The target is a nuclear transport factor 2 family protein from Mucilaginibacter, or possibly one domain of it.

Target sequence: MPLKIYSIDRIEIEKAVLSWIELLANGRYDEAYQLTLHDPYYQWSPSNIKDIINGYGLPDEQLEEKYKVTSPESAIINGNIDPNKDIDFFDYTIRKIDERHDMTIIGYVIYDLPINGEWSDLSATFKILQTDNFLMLELNEIHML

Starting antibody Fv, with VH and VL each numbered sequentially: VH: EVQLVESGGGLVQPGKSLKLSCEASGFDIEKYQMHWVRQAPGRGLESVAYINFGGNIIKYADAVKGRFTVSRDNAKNLLFLQMNILKSEDTAMYYCARISDGKFYWGQGTMVTVSS VL: DIQMTQSPSSLPASLGDRVTINCQASQDIEDDLNWYQQKPGKAPKLLIYYADKLADGVPSRFSGSGSGRDSSFTISSLESEDIGSYYCQQLESTPYTFGPGTKLEIK

Computed backbone of the complex, before any changes:
């Protein structure tokens, strides 16, 4: 069910993160949810992923979907398109076992979400979990940094 | 831009040895699972050998255990299959493969014929 | 190791037919299953990955479904270029084993 990443090459991890982003950009929150594992502390669901994104920025009293993730390929920062921005990789100095999944935590990824055509300060954080044969991403948090 | 090119196939007699090579370009083989897959003429596909991206786990098909050895040269981006004590049933097209996005990417294969 | 079976082993069919090939795994493989087409003298060509996703450039008459132990592959309307052998492959657990193949023949 979660996407298996068959390489430790950062390009392959980036592809997985971008697949998740494209599903969000197409309103496919259920499929995006199924693409990753989830930190149970945040009690993730497809609907609360949507709600956190829609609630970015000032409150909308009409409760409509004001903010949406959009494609990184056309995302703008400071008036310029910058499709290569904002996937940051961090290796853990100390490797930990994720007891819930019996996998090794080898690091994490931070990705600033492109929202309404612009790069934002709303970021998704994923742990990188490793078995001997593949990696998986665990969605930890979506929040402003 | 990702390419896999197998070589080193040929005609050999039973009991002899042959070393296959796979040259990878467009990616670093040390960071990927790498596979050898074979197909005997008129037969189906068979996984032969596997090496994980850490290089610390290697698996072989039962039919080749003790006779075949997978290895790699990370500096030259080469994957090898050393085939010893070849038997007529080892006659097959041999493919080098990597996996990305749930998809196997194949080379064109190199033919090994074991015949007296 | 996960054992894979396919049925039928040989499938004669007419142009325009709906064709279905089945694949069974010895244990739960979720949706970690690929389908390949192979023409004589050629390397296998990926058609379907993750059980139901169409690979790039593959015609929409090809489809896949299933999860768990049972999967199927369908050609909605058979065309002459679809002659060849079809293989399933599980990617749940190494070694990533293949089904024995189904030979699809026109007529």
């Amino acid at each position: 069910m979660p996407l298996k990443i068959y390489s430790i090459d950062r390009i392959e991890i980036e592809k997985a993160v971008l697949s998740w982003i494209e599903l969000l950009a197409n309103g496919r929150y259920d499929e995006a949810y199924q693409l990753t594992l989830h930190d149970p502390y945040y009690q993730w669901s497809p609907s609360n992923i949507k709600d956190i994104i829609n609630g970015y920025g000032l409150p909308d009293e009409q409760l409509e979907e004001k903010y949406k993730v959009t494609s990184p390929e056309s995302a703008i920062i400071n008036g310029n398109i910058d499709p290569n921005k904002d996937i940051d990789f961090f290796d853990y100095t100390i490797r930990k076992i994720d007891e819930r999944h019996d996998m090794t935590i080898i690091g994490y990824v931070i990705y600033d979400l492109p929202i309404n055509g612009e790069w934002s300060d709303l970021s998704a954080t994923f742990k990188i979990l490793q078995t001997d044969n593949f990696l998986m991403l665990e969605l930890n948090e979506i929040h402003m940094l | 831009e990702v390419q896999l090119v197998e070589s080193g196939g040929g005609l050999v007699q039973p009991g002899k040895s042959l070393k296959l090579s796979c040259e990878a370009s467009g990616f670093d083989i040390e960071k990927y699972q790498m596979h050898w897959v074979r197909q005997a003429p008129g037969r189906g596909l068979e996984s032969v050998a596997y090496i994980n991206f850490g290089g610390n786990i290697i698996k072989y098909a039962d039919a080749v255990k003790g006779r075949f050895t997978v290895s790699r040269d990370n500096a030259k981006n080469l994957l090898f299959l050393q085939m010893n004590i070849l038997k007529s049933e080892d006659t097959a097209m041999y493919y080098c493969a990597r996996i990305s996005d749930g998809k196997f990417y194949w080379g064109q294969g190199t033919m090994v014929t074991v015949s007296s | 190791d996960i054992q894979m079976t396919q049925s039928p082993s040989s499938l004669p069919a007419s142009l325009g037919d709906r064709v279905t090939i089945n694949c069974q795994a010895s244990q739960d493989i979720e949706d970690d299953l690929n389908w390949y087409q192979q023409k004589p003298g050629k390397a296998p060509k990926l058609l379907i990955y993750y059980a139901d996703k169409l690979a790039d450039g593959v015609p929409s008459r090809f489809s896949g479904s299933g999860s768990g132990r049972d999967s199927s592959f369908t050609i909605s309307s058979l065309e002459s270029e679809d002659i060849g052998s079809y293989y399933c492959q599980q990617l749940e657990s190494t070694p990533y084993t293949f089904g024995p193949g189904t030979k699809l023949e026109i007529k």

All structures and outcomes described here are computed, and none has been tested by experiment.

The first mutant is VL T94H, in CDR-L3, where the threonine only grazes N133 in a loop of the target. Predicted affinity falls sharply relative to the starting design, which remains the incumbent. The mutant cannot be placed reliably on the target. An imidazole ring may be too bulky for this spot, although so faint an original contact does little to explain so large a loss.

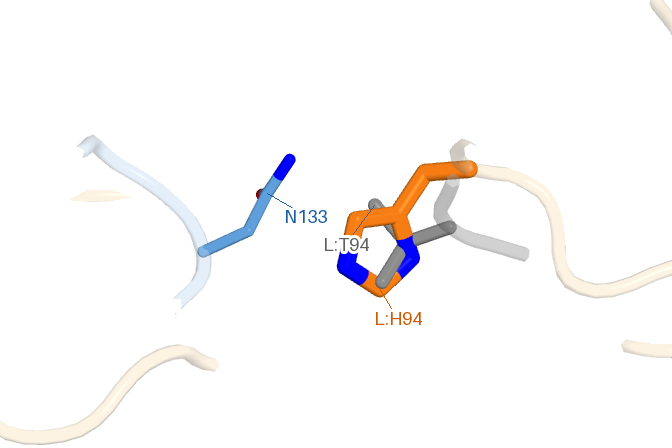
VL T94H is shown beside target N133, with the old side chain in gray, the new one in orange and target residues in blue. These views use one predicted model apiece and draw its polar contacts as dashes; the text counts only contacts that most of the models share.

VH F53L/N56Q alters CDR-H2. VH F53 lies against two stretches of the target, Y6, S7 and I8 on one hand and Q130, N133 and F134 on the other, while VH N56 has no lasting contact. The mutant comes out far behind in the prediction and is discarded. No dependable binding mode emerges. Loss of the well-connected phenyl ring is the natural suspect, but this pair alone cannot separate the two substitutions.

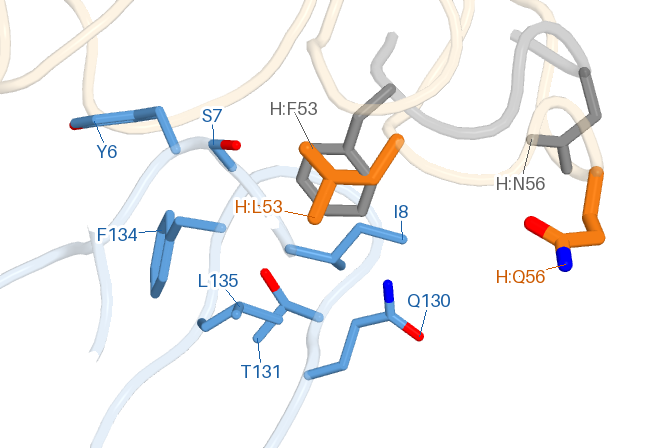
The site of VH F53L/N56Q is drawn with target residues including Y6, S7, I8, Q130 and F134.

In CDR-H1, VH Y32H replaces a tyrosine that rests against target S7, D9 and E12 and forms a hydrogen bond with E12. Predicted binding is weaker, and the tyrosine stays. Histidine touches the same residues but hydrogen-bonds to D9 instead. VH R98 gains a salt bridge to E12, while VH K31 loses its backbone hydrogen bond to S7. The shorter ring probably cannot reach E12 as the phenol does, and the rearranged network does not appear to compensate.

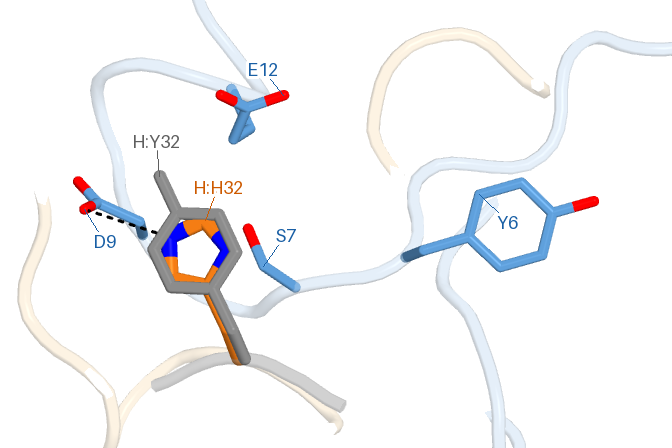
VH Y32H appears with target Y6, S7, D9 and E12.

VH F53T puts a small polar residue in place of the ring that bridges the target's Y6–I8 segment and its Q130–F134 region. The substitution is predicted to be strongly deleterious and is not kept. The model finds no convincing placement for the antibody. Threonine presumably leaves much of the space between the two stretches unfilled, which suggests that the ring serves as an anchor.

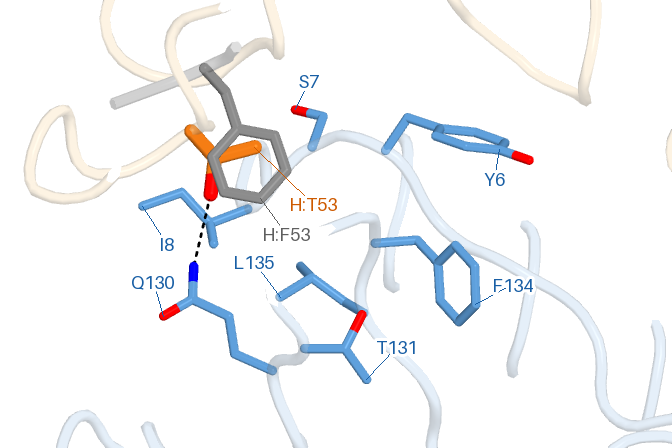
VH F53T is viewed among target residues including Y6, S7, I8, Q130 and F134.

VL E92T, in CDR-L3, replaces a glutamate that forms a salt bridge with target K4. The change is predicted to be about neutral, so the incumbent stands. Threonine makes no persistent contact with the target. The salt bridge thus seems to contribute little, as is common for ion pairs whose attraction is offset by the cost of shedding water.

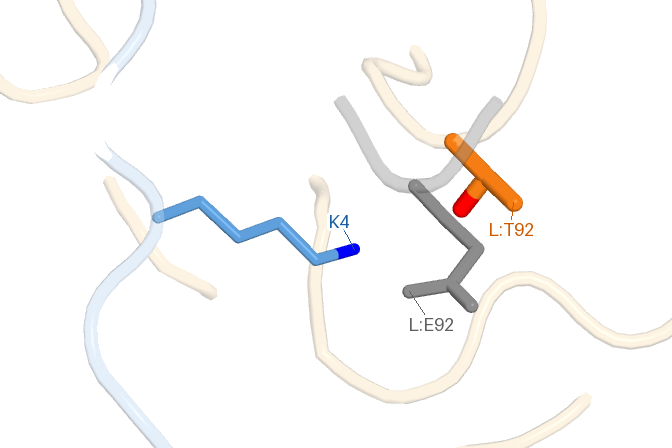
VL E92T is shown next to target K4.

Target K4 is also the partner of the CDR-L1 aspartate changed in VL D32Y, which both leans on the lysine and pairs with its charge. Predicted affinity rises, and this mutant becomes the incumbent. The tyrosine lies against target M1 and K4 and hydrogen-bonds to the backbone of P2. Elsewhere, VL D31 comes into contact with M1, and VH Y32 adds a hydrogen bond to D9. The likely reason for the gain is that a phenol can cover the nonpolar parts of methionine and lysine while still satisfying a backbone polar group, which appears to be worth more than the ion pair.

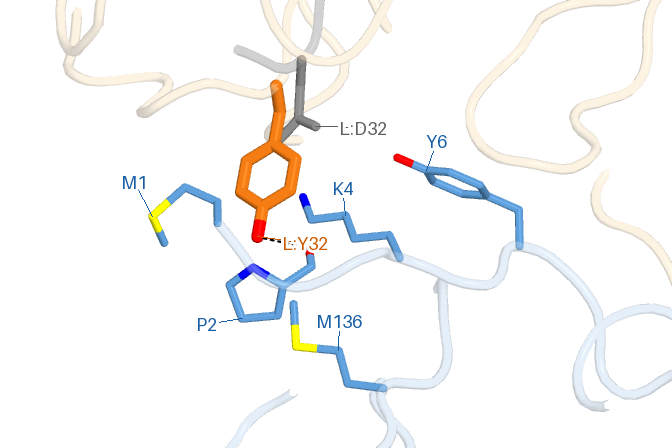
VL D32Y is drawn with target M1, P2, K4, Y6 and M136.

VH Y50Q/S100W changes two hydrogen-bonding residues. VH Y50, in CDR-H2, bonds to target N133, and VH S100, in CDR-H3, bonds to E12 and K15 on a target helix. Predicted binding is much weaker, and neither substitution is retained. The complex has no well-defined geometry. Glutamine may fall short of N133, and tryptophan may crowd a place suited to a small hydroxyl; either could be responsible.

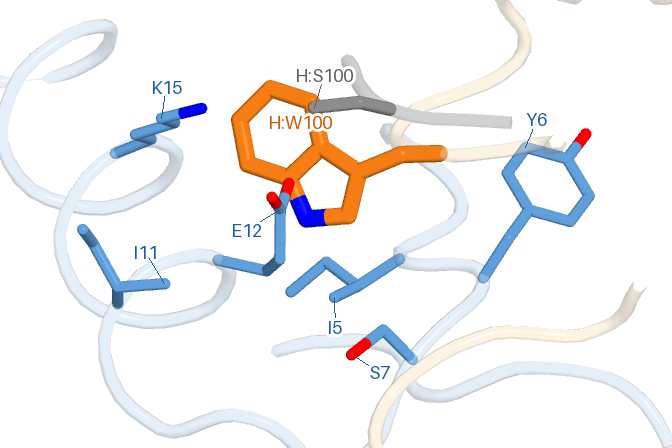
VH S100W, superimposed on the earlier design's pose, is shown with target residues including Y6, S7, E12 and K15.

The next mutant combines VH Y32I with VL Y32D. The VH tyrosine contacts target S7, D9 and E12, hydrogen-bonding to both acids, and the VL tyrosine engages M1, P2 and K4. The prediction puts the mutant far behind the incumbent, which keeps both tyrosines. No trustworthy arrangement of the complex is found. Because VL Y32D merely restores the starting residue, the mutant amounts to the starting design with VH Y32I, which points to isoleucine as the cause of the lost binding mode. It is branched and cannot hydrogen-bond to the carboxylates, and so is probably a poor match for this acidic patch.

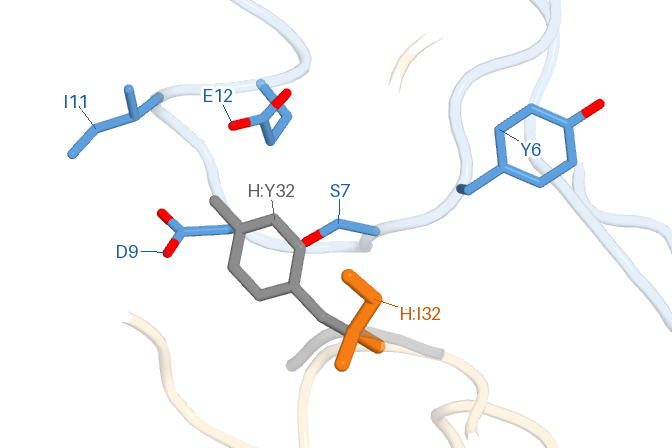
VH Y32I appears with target Y6, S7, D9, I11 and E12.

VH F53L is now made alone, in an incumbent whose phenylalanine touches target Y6, S7, I8, Q130, D132, N133 and F134. Predicted affinity drops steeply, and the substitution is rejected. This time the contacts can be read. Leucine keeps S7, I8, N133 and F134, reaches L135 and makes a backbone-to-backbone hydrogen bond with D132, but gives up Y6 and Q130. VL Y50 picks up M1, while the hydrogen bonds from VH Y32 to D9 and from VH N52 to the D132 backbone disappear. Hydrophobicity alone seems insufficient here, and the site probably needs the breadth of a flat ring.

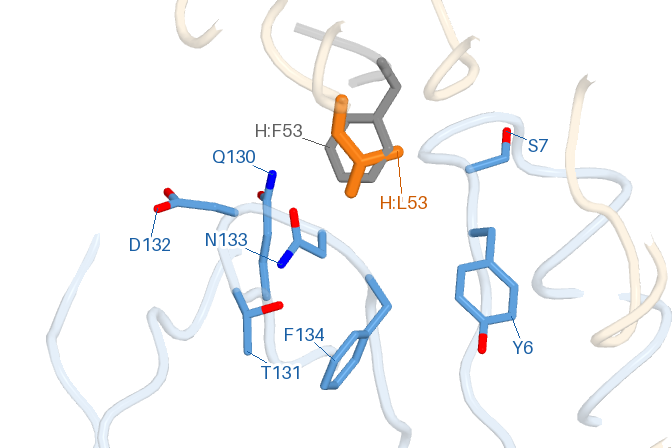
VH F53L is viewed with target residues including Y6, S7, Q130, D132, N133 and F134.

VH K31L is paired with VL Y96M. The CDR-H1 lysine hydrogen-bonds through its backbone to target S7 and to the backbone of I8, and it rests against I8 and D9; the CDR-L3 tyrosine lies against target Y6. The pair comes out ahead in the prediction and is carried forward in a new incumbent. Leucine preserves the contacts with I8 and D9, including the backbone bond to I8, but not the bond to S7. Methionine still touches Y6. VL L91 gains a backbone hydrogen bond to Y6, and VL Y50 gains contact with M1 while losing a bond to the K4 backbone. Leucine may be a better neighbor for I8, or the flexible methionine may let CDR-L3 settle closer to Y6, but the contributions cannot be told apart.

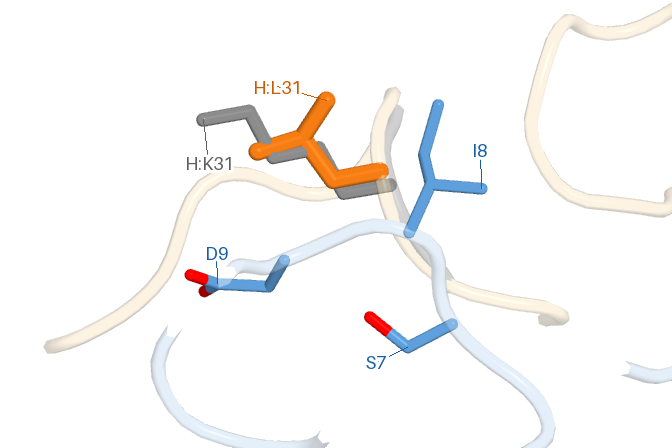
VH K31L is shown against target S7, I8 and D9.

In VH S100D/VL Y32N, the residues replaced are the serine that bonds to target E12 and K15 and the tyrosine that covers M1 and K4 and bonds to the P2 backbone. The combination is predicted to be highly deleterious, leaving the incumbent unchanged. Its position on the target is unresolved. Aspartate could pair with K15 but would bring a like charge close to E12, and asparagine lacks the ring that covered M1. Both are plausible causes.

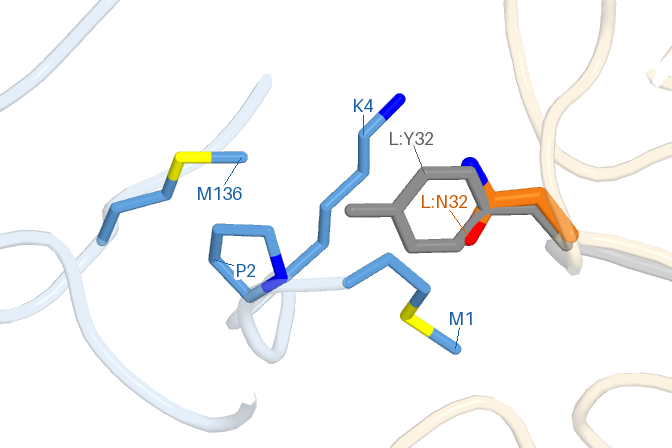
VL Y32N, overlaid on the earlier design's pose, is drawn with target M1, P2, K4 and M136.

VH L31F/F53V enlarges the residue beside target I8 and D9 and shrinks the one lying among Y6–I8, Q130 and N133–L135. Predicted binding weakens greatly, and the mutant is set aside. The model again fails to settle on a complex. The result agrees with those for leucine and threonine at VH 53, so valine could account for it, and little can be concluded about phenylalanine at VH 31.

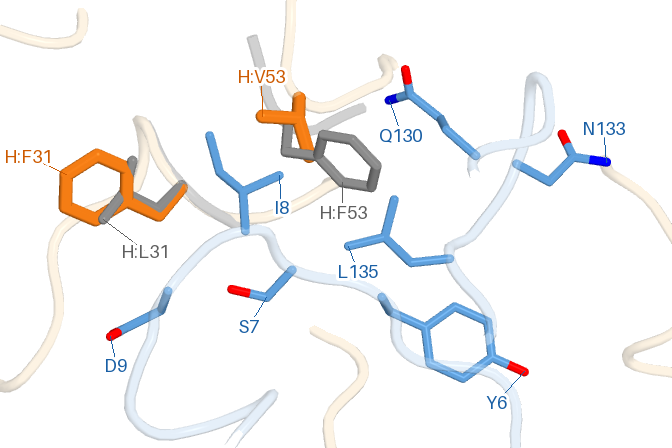
VH L31F/F53V appears with target residues including Y6, I8, D9, Q130, N133 and L135.

VH F53L/I57L/S100G replaces the same phenylalanine, a CDR-H2 isoleucine that touches target D132, and the serine bonded to E12 and K15. This mutant trails the incumbent by a wide margin in the prediction and is dropped. No credible binding geometry is obtained. VH F53L was already costly by itself, so the effects of the other two substitutions remain uncertain, though glycine necessarily removes the serine hydroxyl and may loosen CDR-H3.

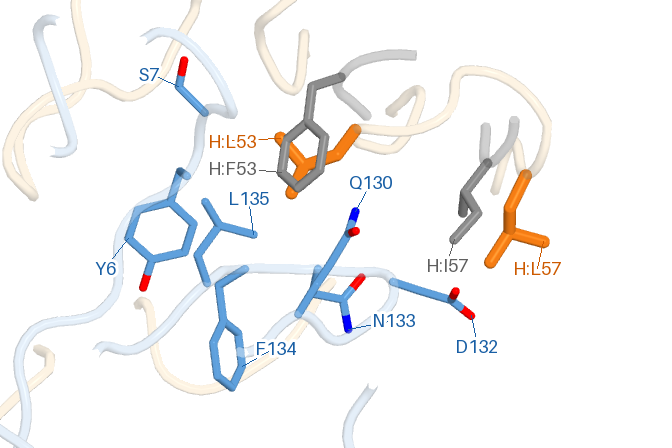
VH F53L/I57L is viewed with target residues including Y6, Q130, D132, N133 and F134.

Another mutant joins VH D101W with VL E30Y/Y50R. VH D101, in CDR-H3, formed a salt bridge with target K15 in the starting design but now only brushes the like-charged E12. VL E30, in CDR-L1, makes glancing contact with target M1, and VL Y50, in CDR-L2, lies against M1 and L3. Predicted affinity increases, and all three substitutions pass into the incumbent. The tryptophan spreads over target L3 and the helical residues K15, A16, S19 and L35. The new tyrosine rests on M1, the arginine hydrogen-bonds to the M1 backbone, and VH N52 gains contact with N133. Burial of a largely nonpolar patch by the indole is an attractive explanation, but the closer hold on the target's N-terminus may matter too, and no mutant tests these separately.

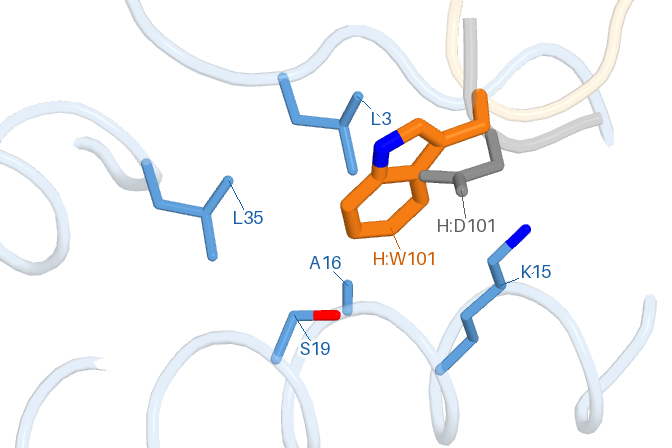
VH D101W is shown with target L3, K15, A16, S19 and L35.

VH L31P/N52W changes the leucine that touches target I8 and D9 and bonds to the I8 backbone, along with the CDR-H2 asparagine lying against N133. Predicted binding is far weaker, and the incumbent is retained. Proline keeps the leucine's contacts, and tryptophan meets Q130, N133, F134 and L135, with a hydrogen bond to Q130, but the antibody shifts on the target. VH Y50 and K59 gain a hydrogen bond and a salt bridge, respectively, with D132, and the backbone of VH W101 bonds to E12. Meanwhile VH Y32 loses its hold on E12 entirely, and VH Q33 loses its backbone-to-backbone bond with Y6. Either the bulky indole or the rigid proline may displace CDR-H1, and the new contacts appear to be a poor exchange for those lost.

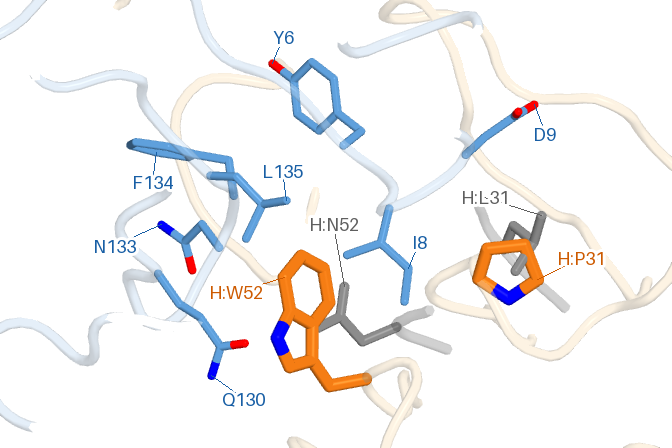
VH L31P/N52W is drawn with target residues including I8, D9, Q130, N133, F134 and L135.

The best design overall therefore carries VH K31L/D101W and VL E30Y/D32Y/Y50R/Y96M. Its predicted binding is far stronger than that of the starting design, though the modelled interface is only moderately certain.

Final Fv sequence: VH: EVQLVESGGGLVQPGKSLKLSCEASGFDIELYQMHWVRQAPGRGLESVAYINFGGNIIKYADAVKGRFTVSRDNAKNLLFLQMNILKSEDTAMYYCARISWGKFYWGQGTMVTVSS VL: DIQMTQSPSSLPASLGDRVTINCQASQDIYDYLNWYQQKPGKAPKLLIYRADKLADGVPSRFSGSGSGRDSSFTISSLESEDIGSYYCQQLESTPMTFGPGTKLEIK

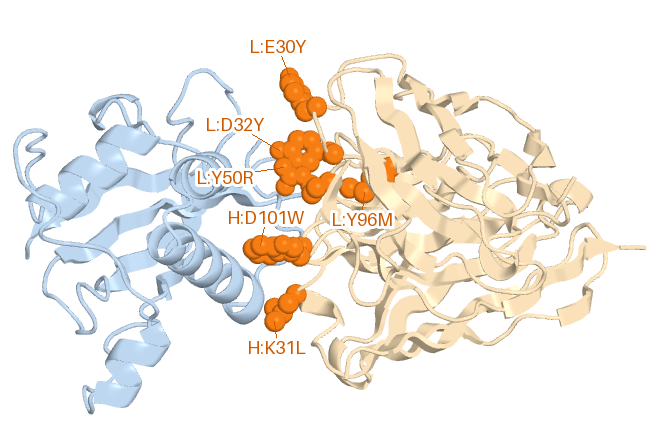
The whole final complex is shown with the target in pale blue, the binder in pale orange and the side chains that differ from the start as orange spheres.

For this target, the predictions favor a binder that follows the N-terminal segment from M1 to D9 and holds the surfaces on either side. The clearest preferences are for three aromatic residues: phenylalanine at VH 53, between target Y6–I8 and Q130–L135; tyrosine at VH 32, with its hydroxyl at D9 and E12; and tyrosine at VL 32, across M1, P2 and K4. Around them, the best design surrounds target Y6 with VH Q33 and I99 and VL L91 and M96, and offers hydrogen bonds to N133 from VH Y50 and VL T94 and to E12 from the small VH S100. Tryptophan at VH 101 over the L3, A16 and L35 patch, leucine at VH 31, methionine at VL 96, and tyrosine at VL 30 and arginine at VL 50 beside M1 are favored only as members of combinations.

The predictions argue against smaller, nonaromatic residues at VH 53, histidine or isoleucine at VH 32, and histidine at VL 94. Replacing VH S100 and introducing proline at VH 31 or tryptophan at VH 52 also fare badly, although only in combined mutants. Salt bridges to target K4 seem individually dispensable, and the predictions favor covering nonpolar surface while keeping the CDR-H1 hydrogen bonds to Y6, I8 and E12 in place.